# A nanobody against a bacterial DUF3343 domain-containing protein

The site on this bacterial DUF3343 domain-containing protein posed a mixed chemical problem. A strand offered hydrophobic side chains and backbone groups open to hydrogen bonding, while a neighbouring helix carried lysine and arginine. A binder had to cover the nonpolar surface without leaving polar groups stranded.

Target sequence: MMEELLAVFPTTHLTLTAERVFKDAGLHQRTIMKPRRISSDCGLAIRLDASQLKKARELVQTADCLPATFYQSASDGWRPILHLEVPVRGDC

Starting nanobody (VHH): QVQLVESGGGLVQAGGSLRLSCAASGRTSSFNAMGWFRQAPGKEREFVAVVLIRVDFTDYAHSVKGRFTISRDNAKNTVYLQMNSLKPEDTAVYYCAVSTSLDVYSRYDYWGQGTQVTVSS

The two are predicted to dock like this:
């Protein structure tokens, strides 16, 4: 049983940047229309295999594609499971 | 209402191993992540390891990668921390914690009492 994830970003720019980063790293991914249950706004999101979550997290952190929210597929839609926030770098 | 009970701490020589356990009881349906934190004397509490409840995802602090392994038994609402190749720098009180939020590296809602791990040189 293959579980799927959805990576969601606040802007189209961040989504397209993350798409390029994931493609360059060879992740199995597909860009789709963002589901309405996640946001009433029109936008894009990226589907991933659940096994790729650790690598996807590393890639978005390295490429500064933040913030990002990851959702798990569920019978009634998408359930949020992980949020990565923009890091605060005030004292370095 | 949630209760977390740690066990497995103790005194061990450098290079040795310990396995910590944490049993969660009470209302567990909202759990998103379980993790381990530690606090050495005079230092701030720091993240050690996390496992997500709904997906197969684990992550670790850089200082423990390759030496520590977090695992879980969802049927028992229990998380484990296998600590190998222990160093004196690992000496700390280790805390089990649960997050009900998406910020699984820093935002934890429930905390255990802690268990002492002491690594002698």
């Amino acid at each position: 049983m293959m579980e799927e994830l959805l990576a969601v970003f606040p802007t189209t720019h961040l989504t397209l940047t993350a798409e390029r980063v994931f493609k360059d790293a060879g992740l199995h991914q597909r860009t789709i229309m963002k589901p309405r249950r996640i946001s009433s706004d029109c936008g894009l999101a990226i589907r991933l295999d659940a096994s790729q979550l650790k690598k996807a997290r590393e890639l978005v952190q390295t490429a500064d594609c933040l913030p990002a929210t990851f959702y798990q597929s569920a019978s009634d839609g998408w359930r949020p499971i992980l949020h990565l926030e923009v890091p605060v770098r005030g004292d370095c | 209402q949630v209760q977390l009970v740690e066990s497995g701490g103790g005194l061990v020589q450098a290079g040795g191993s310990l396995r910590l356990s944490c049993a969660a009881s009470g209302r567990t349906s909202s759990f998103n992540a379980m993790g381990w934190f530690r606090q050495a004397p005079g230092k701030e509490r720091e993240f050690v390891a996390v496992v997500l409840i709904r997906v197969d995802f684990t992550d670790y602090a850089h200082s423990v990668k390759g030496r520590f392994t977090i695992s879980r038994d969802n049927a028992k609402n229990t998380v484990y921390l296998q600590m190998n190749s222990l160093k004196p720098e690992d000496t700390a009180v280790y805390y089990c914690a649960v997050s009900t939020s998406l910020d699984v590296y820093s935002r934890y809602d429930y905390w255990g009492q802690g268990t002492q791990v002491t690594v002698s040189s």

All structures and outcomes here came from computation, and nothing was measured. Residues are numbered sequentially along each chain, not by an antibody scheme.

## The starting contacts of CDR1, CDR2 and CDR3

Assuming the binder acquired Val55Asn, the complex was predicted to be less stable than with the starting design. Val55, in CDR2, had rested against the target's Gln72 and Ile81, and the mutant could not be placed reliably. An amide may have been a poor replacement for that nonpolar contact in this setting.

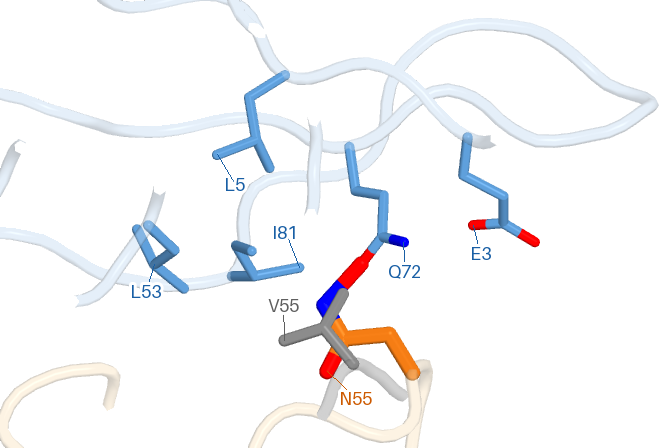
Val55Asn near target Gln72 and Ile81, with the old side chain gray, the new one orange and target residues blue. In every panel, a dashed line is a polar contact in that particular model; the text follows the consensus of the predictions, so the two can differ.

The Asn32Gln and Leu52Arg mutant was a predicted regression. Asn32, in CDR1, had hydrogen-bonded to the backbone of target Ile81, while Leu52, in CDR2, only grazed target Leu53 and Ile81. No dependable pose emerged. Either the longer amide or a charge beside hydrophobic residues could have been responsible.

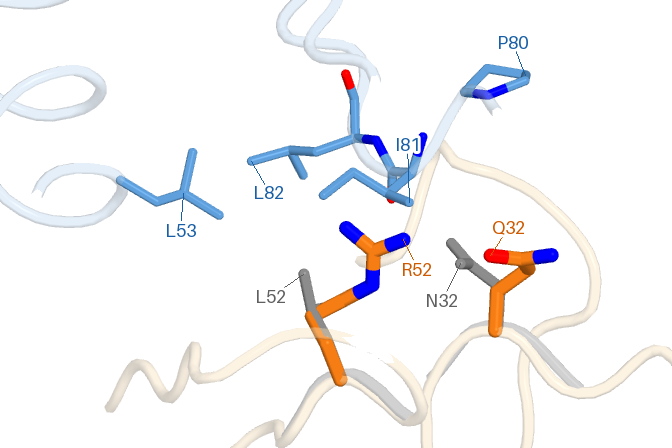
Leu52Arg and Asn32Gln, overlaid on the earlier pose, near target Leu53 and Ile81.

Binding under Arg54Lys and Tyr105Trp was predicted to be impaired, and the binder's position became uncertain. Arg54, in CDR2, had lain along target Arg79 despite their like charges, with its backbone hydrogen-bonded to target Gln72. Tyr105, in CDR3, had hydrogen-bonded to target Arg57. Lysine kept the charge without the flat guanidinium group, and tryptophan kept a ring without the hydroxyl.

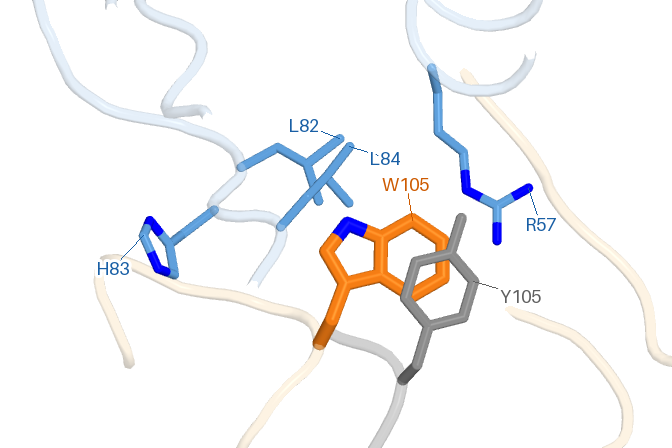
Tyr105Trp, overlaid on the earlier pose, near target Arg57 and Leu82.

With Leu52Thr and Tyr105Gly, the complex was expected to be less stable. Threonine shortened a side chain at the margin of the interface, and glycine removed the group that had reached target Arg57. Glycine may also have loosened CDR3, but the mutant had no settled pose in which to check this.

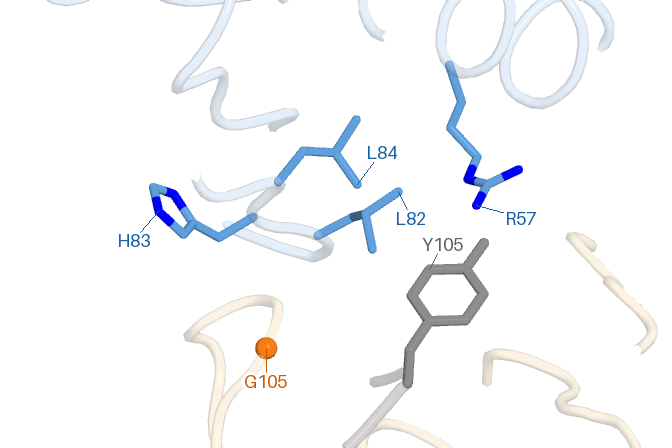
Tyr105Gly, overlaid on the earlier pose, near target Arg57 and Leu82.

Asn32Phe with Tyr105Val was computed to be a step back, so the starting design remained the best so far. Neither new side chain could make the old hydrogen bonds, to the target's Ile81 backbone and Arg57 respectively. The docking was unreliable, and the two effects could not be separated.

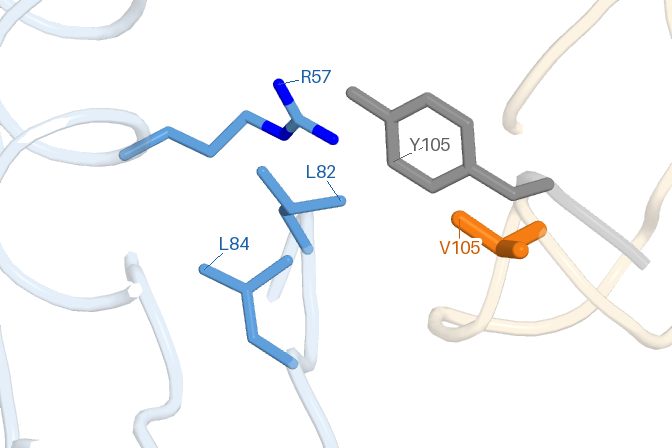
Tyr105Val, overlaid on the earlier pose, near target Arg57, Leu82 and Leu84.

## CDR3 along the target strand

Predicted binding under Leu102Pro and Tyr105Thr was greatly improved, and this mutant became the best design so far. Like the leucine, Pro102 lay against the target strand from Pro80 to His83 and made a backbone-to-backbone hydrogen bond with His83. Thr105 gave up the bond to target Arg57, while binder Asn32 gained close contact with target Ile81. These contacts hardly explained so large a gain. Proline restricts backbone rotation, so it may have held CDR3 in a shape suited to the strand.

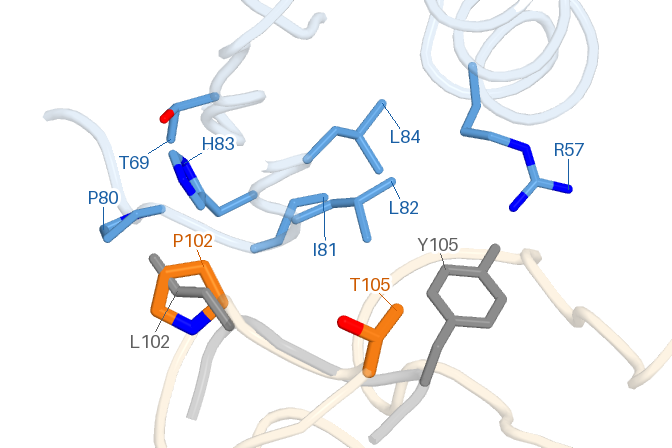
Leu102Pro and Tyr105Thr near target Arg57 and the stretch from Pro80 to Leu84.

Once that design acquired Pro102Val and Arg107Glu, the modelled complex was far less stable, with no trustworthy pose. Valine was still hydrophobic but lacked the ring that had sat against the target strand. Arg107, also in CDR3, had made no lasting target contact, although reversing its charge could have disturbed the loop.

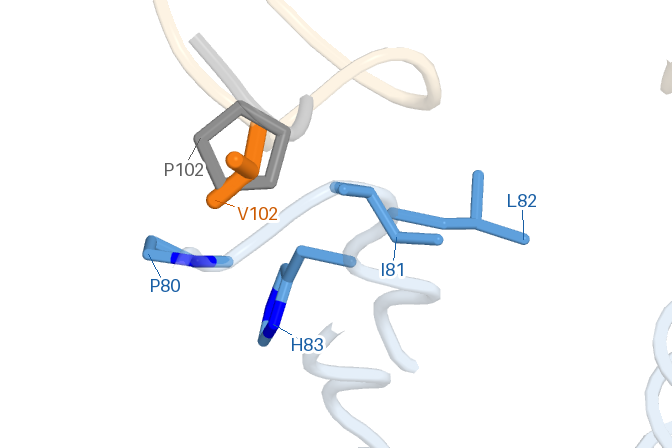
Pro102Val beside target Pro80, Ile81, Leu82 and His83.

The Arg54Asp and Pro102Arg mutant was a large predicted regression. Aspartate might have been expected to complement target Arg79, but it was too short to lie along it as Arg54 had. Arg102 brought a flexible, charged chain to a largely nonpolar stretch of the target. With the binder's placement unresolved, either could have been at fault.

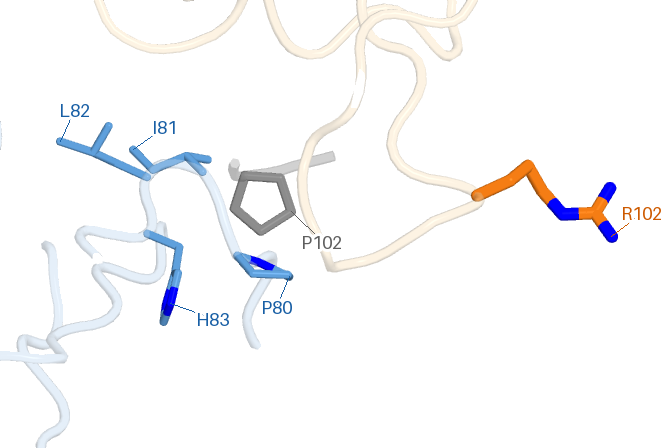
Pro102Arg, overlaid on the earlier pose, beside target Pro80 to His83.

## CDR2 at the helix and CDR1 at the strand

Binding under Arg54Leu and Phe57Glu was predicted to be severely impaired. Phe57, in CDR2, had nestled among target Leu53, Lys54 and Arg57 on the helix and Leu82 on the strand. Glutamate offered those basic residues an opposite charge but little nonpolar surface, and Leu54 removed the like charge beside target Arg79. Despite these apparent electrostatic advantages, no convincing pose was found.

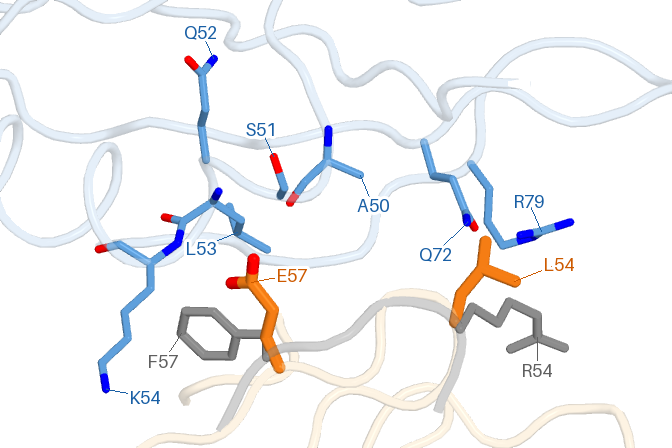
Phe57Glu and Arg54Leu, overlaid on the earlier pose, near target Leu53, Lys54, Gln72 and Arg79.

Given Asn32Gln alone, the complex was expected to be much less stable. Asn32 had both touched target Ile81 and hydrogen-bonded to its backbone. Glutamine carried the same amide one methylene farther out, yet the mutant could not be positioned with confidence. This suggested that the bond to the strand depended on precise side-chain length.

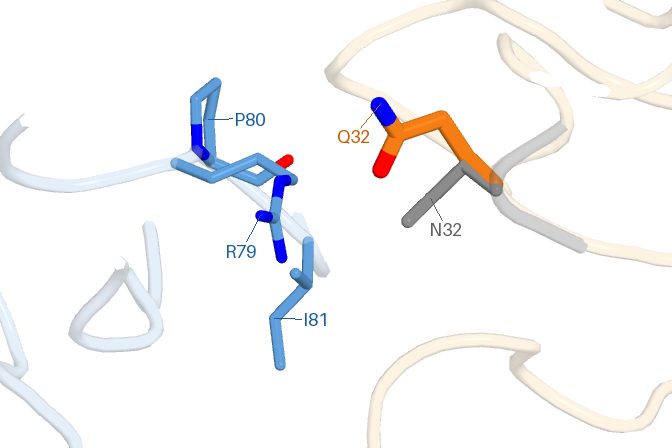
Asn32Gln, overlaid on the earlier pose, near target Arg79, Pro80 and Ile81.

Phe57Val was computed to fall far behind the best design so far, and its pose was uncertain. Valine kept the hydrophobic character but was probably too small to span the target's helix and Leu82 as the phenyl ring had.

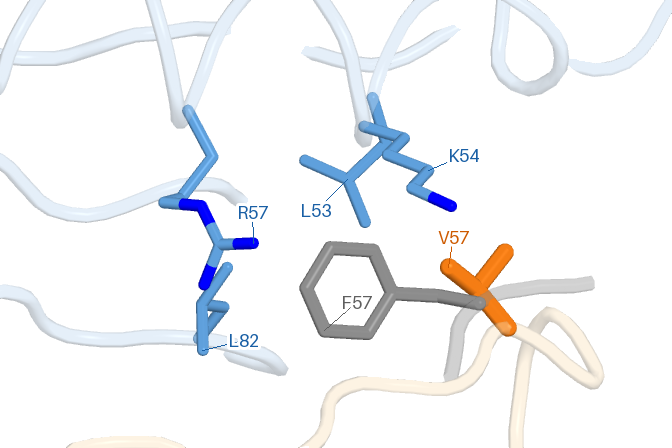
Phe57Val, overlaid on the earlier pose, among target Leu53, Lys54, Arg57 and Leu82.

Predicted binding under Phe57Leu was also badly impaired, again without a dependable pose. Leucine came closer to phenylalanine in size, so hydrophobic bulk alone seemed insufficient. A flat aromatic face may have fitted better between the target's leucines and the long chains of its Lys54 and Arg57.

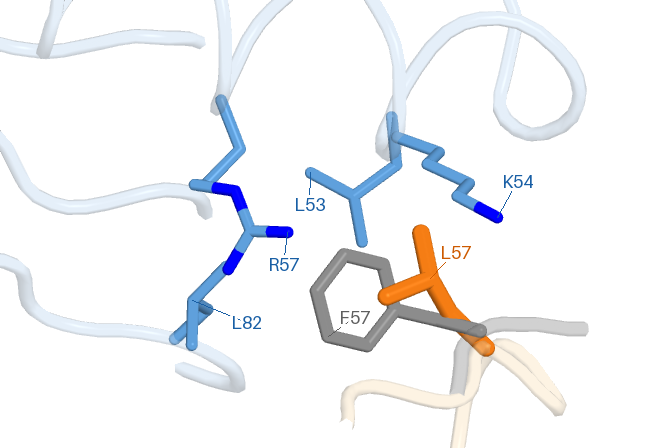
Phe57Leu, overlaid on the earlier pose, among target Leu53, Lys54, Arg57 and Leu82.

## Around the target's Arg57 and Ile81

When the binder acquired Thr105Tyr, the complex was predicted to be more stable, and this became the best design so far. Thr105 had made no persistent contact, whereas the longer tyrosine restored the hydrogen bond to target Arg57. The design now differed from the start only by Leu102Pro, which assigned the earlier gain to the proline.

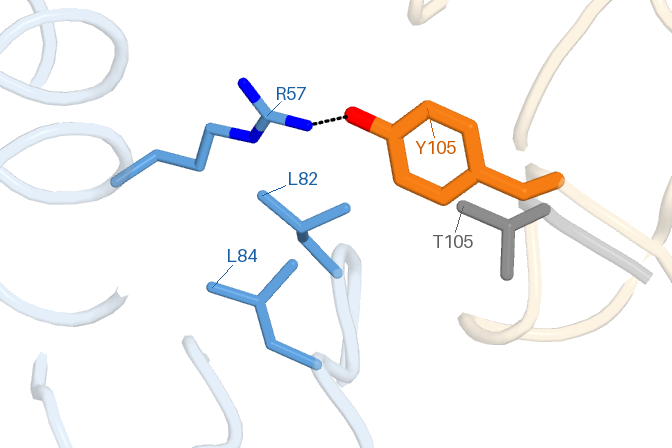
Thr105Tyr near target Arg57, Leu82 and Leu84.

The Val55Pro and Tyr105Glu mutant was a steep predicted regression, with no reliable docking. Val55 had been resting on target Ile81, and proline may have bent CDR2 away from that contact. Glutamate could in principle pair with target Arg57, but it lacked the reach and ring of the tyrosine that had bonded there.

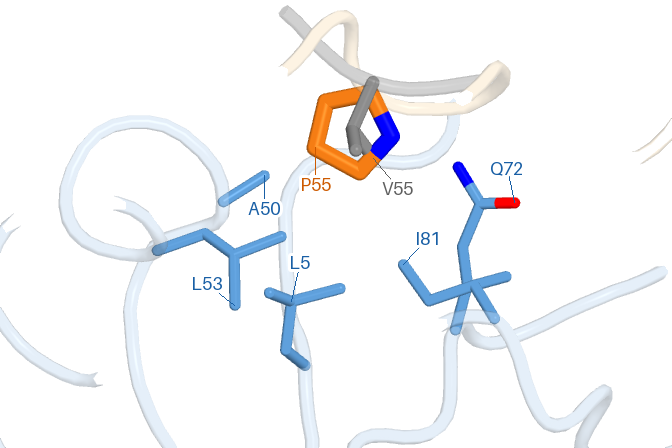
Val55Pro, overlaid on the earlier pose, near target Leu53, Gln72 and Ile81.

Binding under Asn32Arg and Asp59Leu was expected to be heavily impaired. Arginine replaced the short amide at the backbone of target Ile81 and added positive charge near target Arg79. Leucine could not form the salt bridge that Asp59, in CDR2, had made with target Arg57. The pose was unresolved, and either loss might have sufficed.

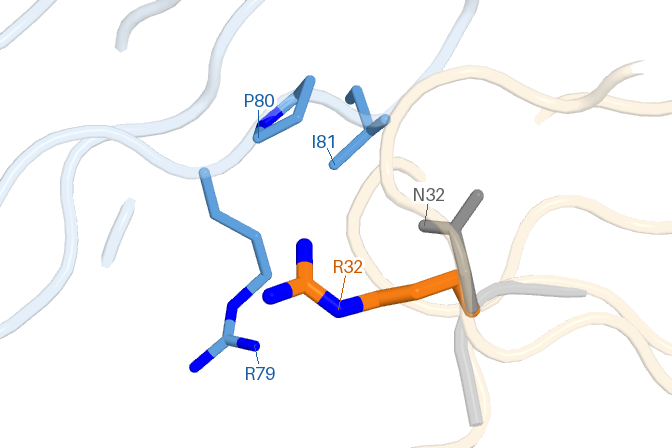
Asn32Arg, overlaid on the earlier pose, near target Arg79, Pro80 and Ile81.

## CDR2 between helix and strand

With Phe57Leu introduced into the design carrying Pro102 and Tyr105, the modelled complex was far less stable. The ring had again bridged the target's helix and Leu82, and the leucine mutant again had no secure placement. The restored tyrosine evidently did not compensate.

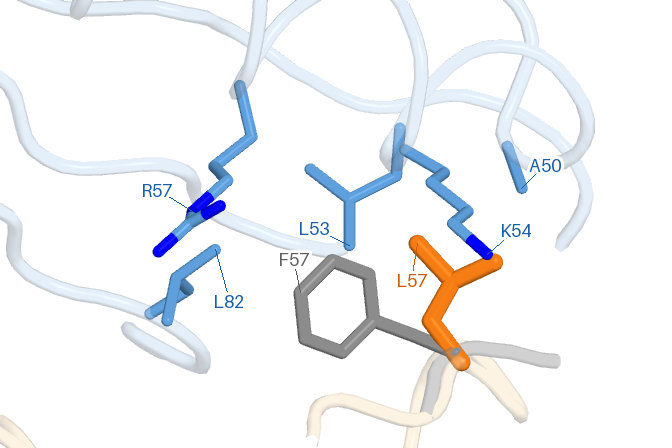
Phe57Leu, overlaid on the earlier pose, near target Ala50, Leu53, Lys54, Arg57 and Leu82.

Val55Asn with Thr58Asp was a predicted improvement and became the best design so far. Where valine had simply leaned on target Ile81, Asn55 touched both Ile81 and Leu53 and hydrogen-bonded to the target's Gln72 and Ala50 backbone. Thr58 had only brushed target Lys54, but Asp58 formed a salt bridge with it. Binder Leu52 also settled against target Ile81. Val55Asn alone had fared worse in the starting design, so its value appeared to depend on context. Asp58, Pro102 or both may have positioned the amide to find its partners.

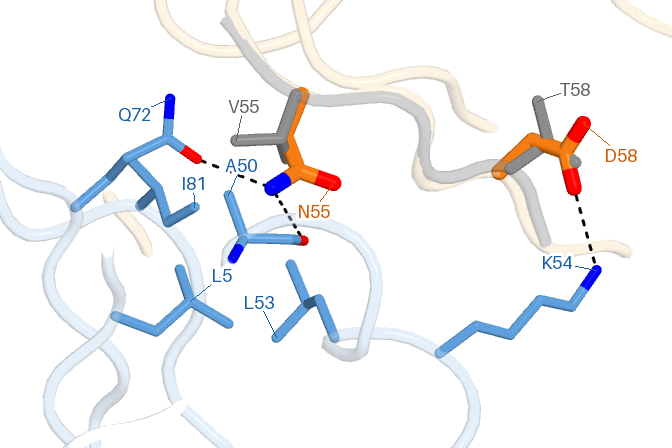
Val55Asn and Thr58Asp near target Ala50, Leu53, Lys54, Gln72 and Ile81.

Predicted binding under Arg54Gln and Phe57Glu was sharply impaired, and the binder shifted on the target. Gln54 lost the backbone hydrogen bond to target Gln72 and only skimmed Gln72, Arg79 and Ile81. Glu57 still touched target Leu53 and Lys54 but lost Arg57 and Leu82, and it formed no salt bridge. Binder Leu52 came away from target Ile81, and Asn55 from target Ala50 and Leu53. The CDR2 contacts therefore seemed to depend on one another.

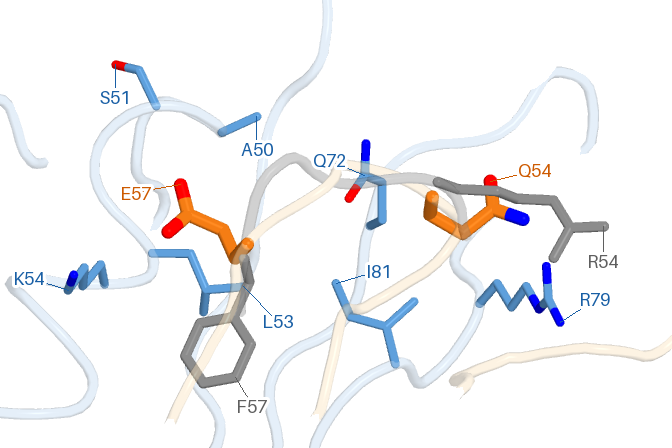
Phe57Glu and Arg54Gln near target Leu53, Lys54, Gln72 and Arg79.

## What this target wants from a binder

The best design overall carried Val55Asn, Thr58Asp and Leu102Pro. It was predicted to bind far better than the start, and its interface was modelled with confidence.

Final sequence: QVQLVESGGGLVQAGGSLRLSCAASGRTSSFNAMGWFRQAPGKEREFVAVVLIRNDFDDYAHSVKGRFTISRDNAKNTVYLQMNSLKPEDTAVYYCAVSTSPDVYSRYDYWGQGTQVTVSS

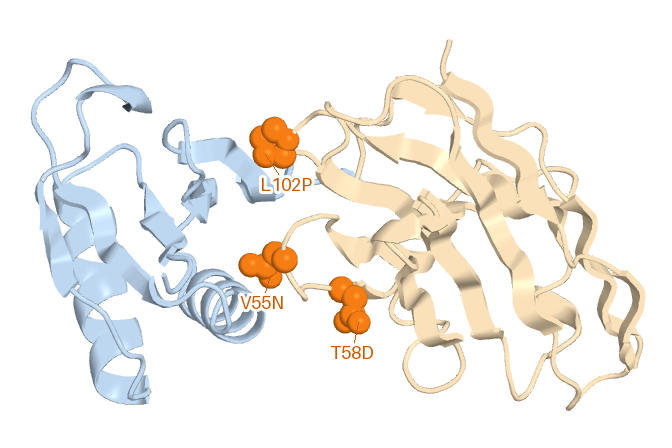
The final complex, with the target pale blue, the binder pale orange and side chains that differ from the start as orange spheres.

Along the target strand, the predictions favored proline at binder position 102, covering target Pro80 to His83 while keeping the backbone hydrogen bond, with binder Asp103 also touching His83. They favored a short amide at position 32 for the backbone of target Ile81, where even glutamine fared poorly.

At the helix, the predictions favored an aromatic ring at binder position 57, flanked by aspartates at 58 and 59 that paired with target Lys54 and Arg57. Tyrosine at 105 gave target Arg57 a further partner. Between helix and strand, asparagine at 55 was favored in the company of Asp58 and Pro102, and binder Leu52 helped cover target Ile81. Binder Arg54 stayed despite the like charge on target Arg79, although it was only ever replaced alongside another substitution.

The predictions argued against larger side chains at binder position 32, aliphatic ones at 57, and giving up the proline at 102 or the tyrosine at 105. Acidic residues were not favored simply because the site was basic: the design that gained an aspartate beside Phe57 improved, whereas both mutants with glutamate in place of that ring fared far worse.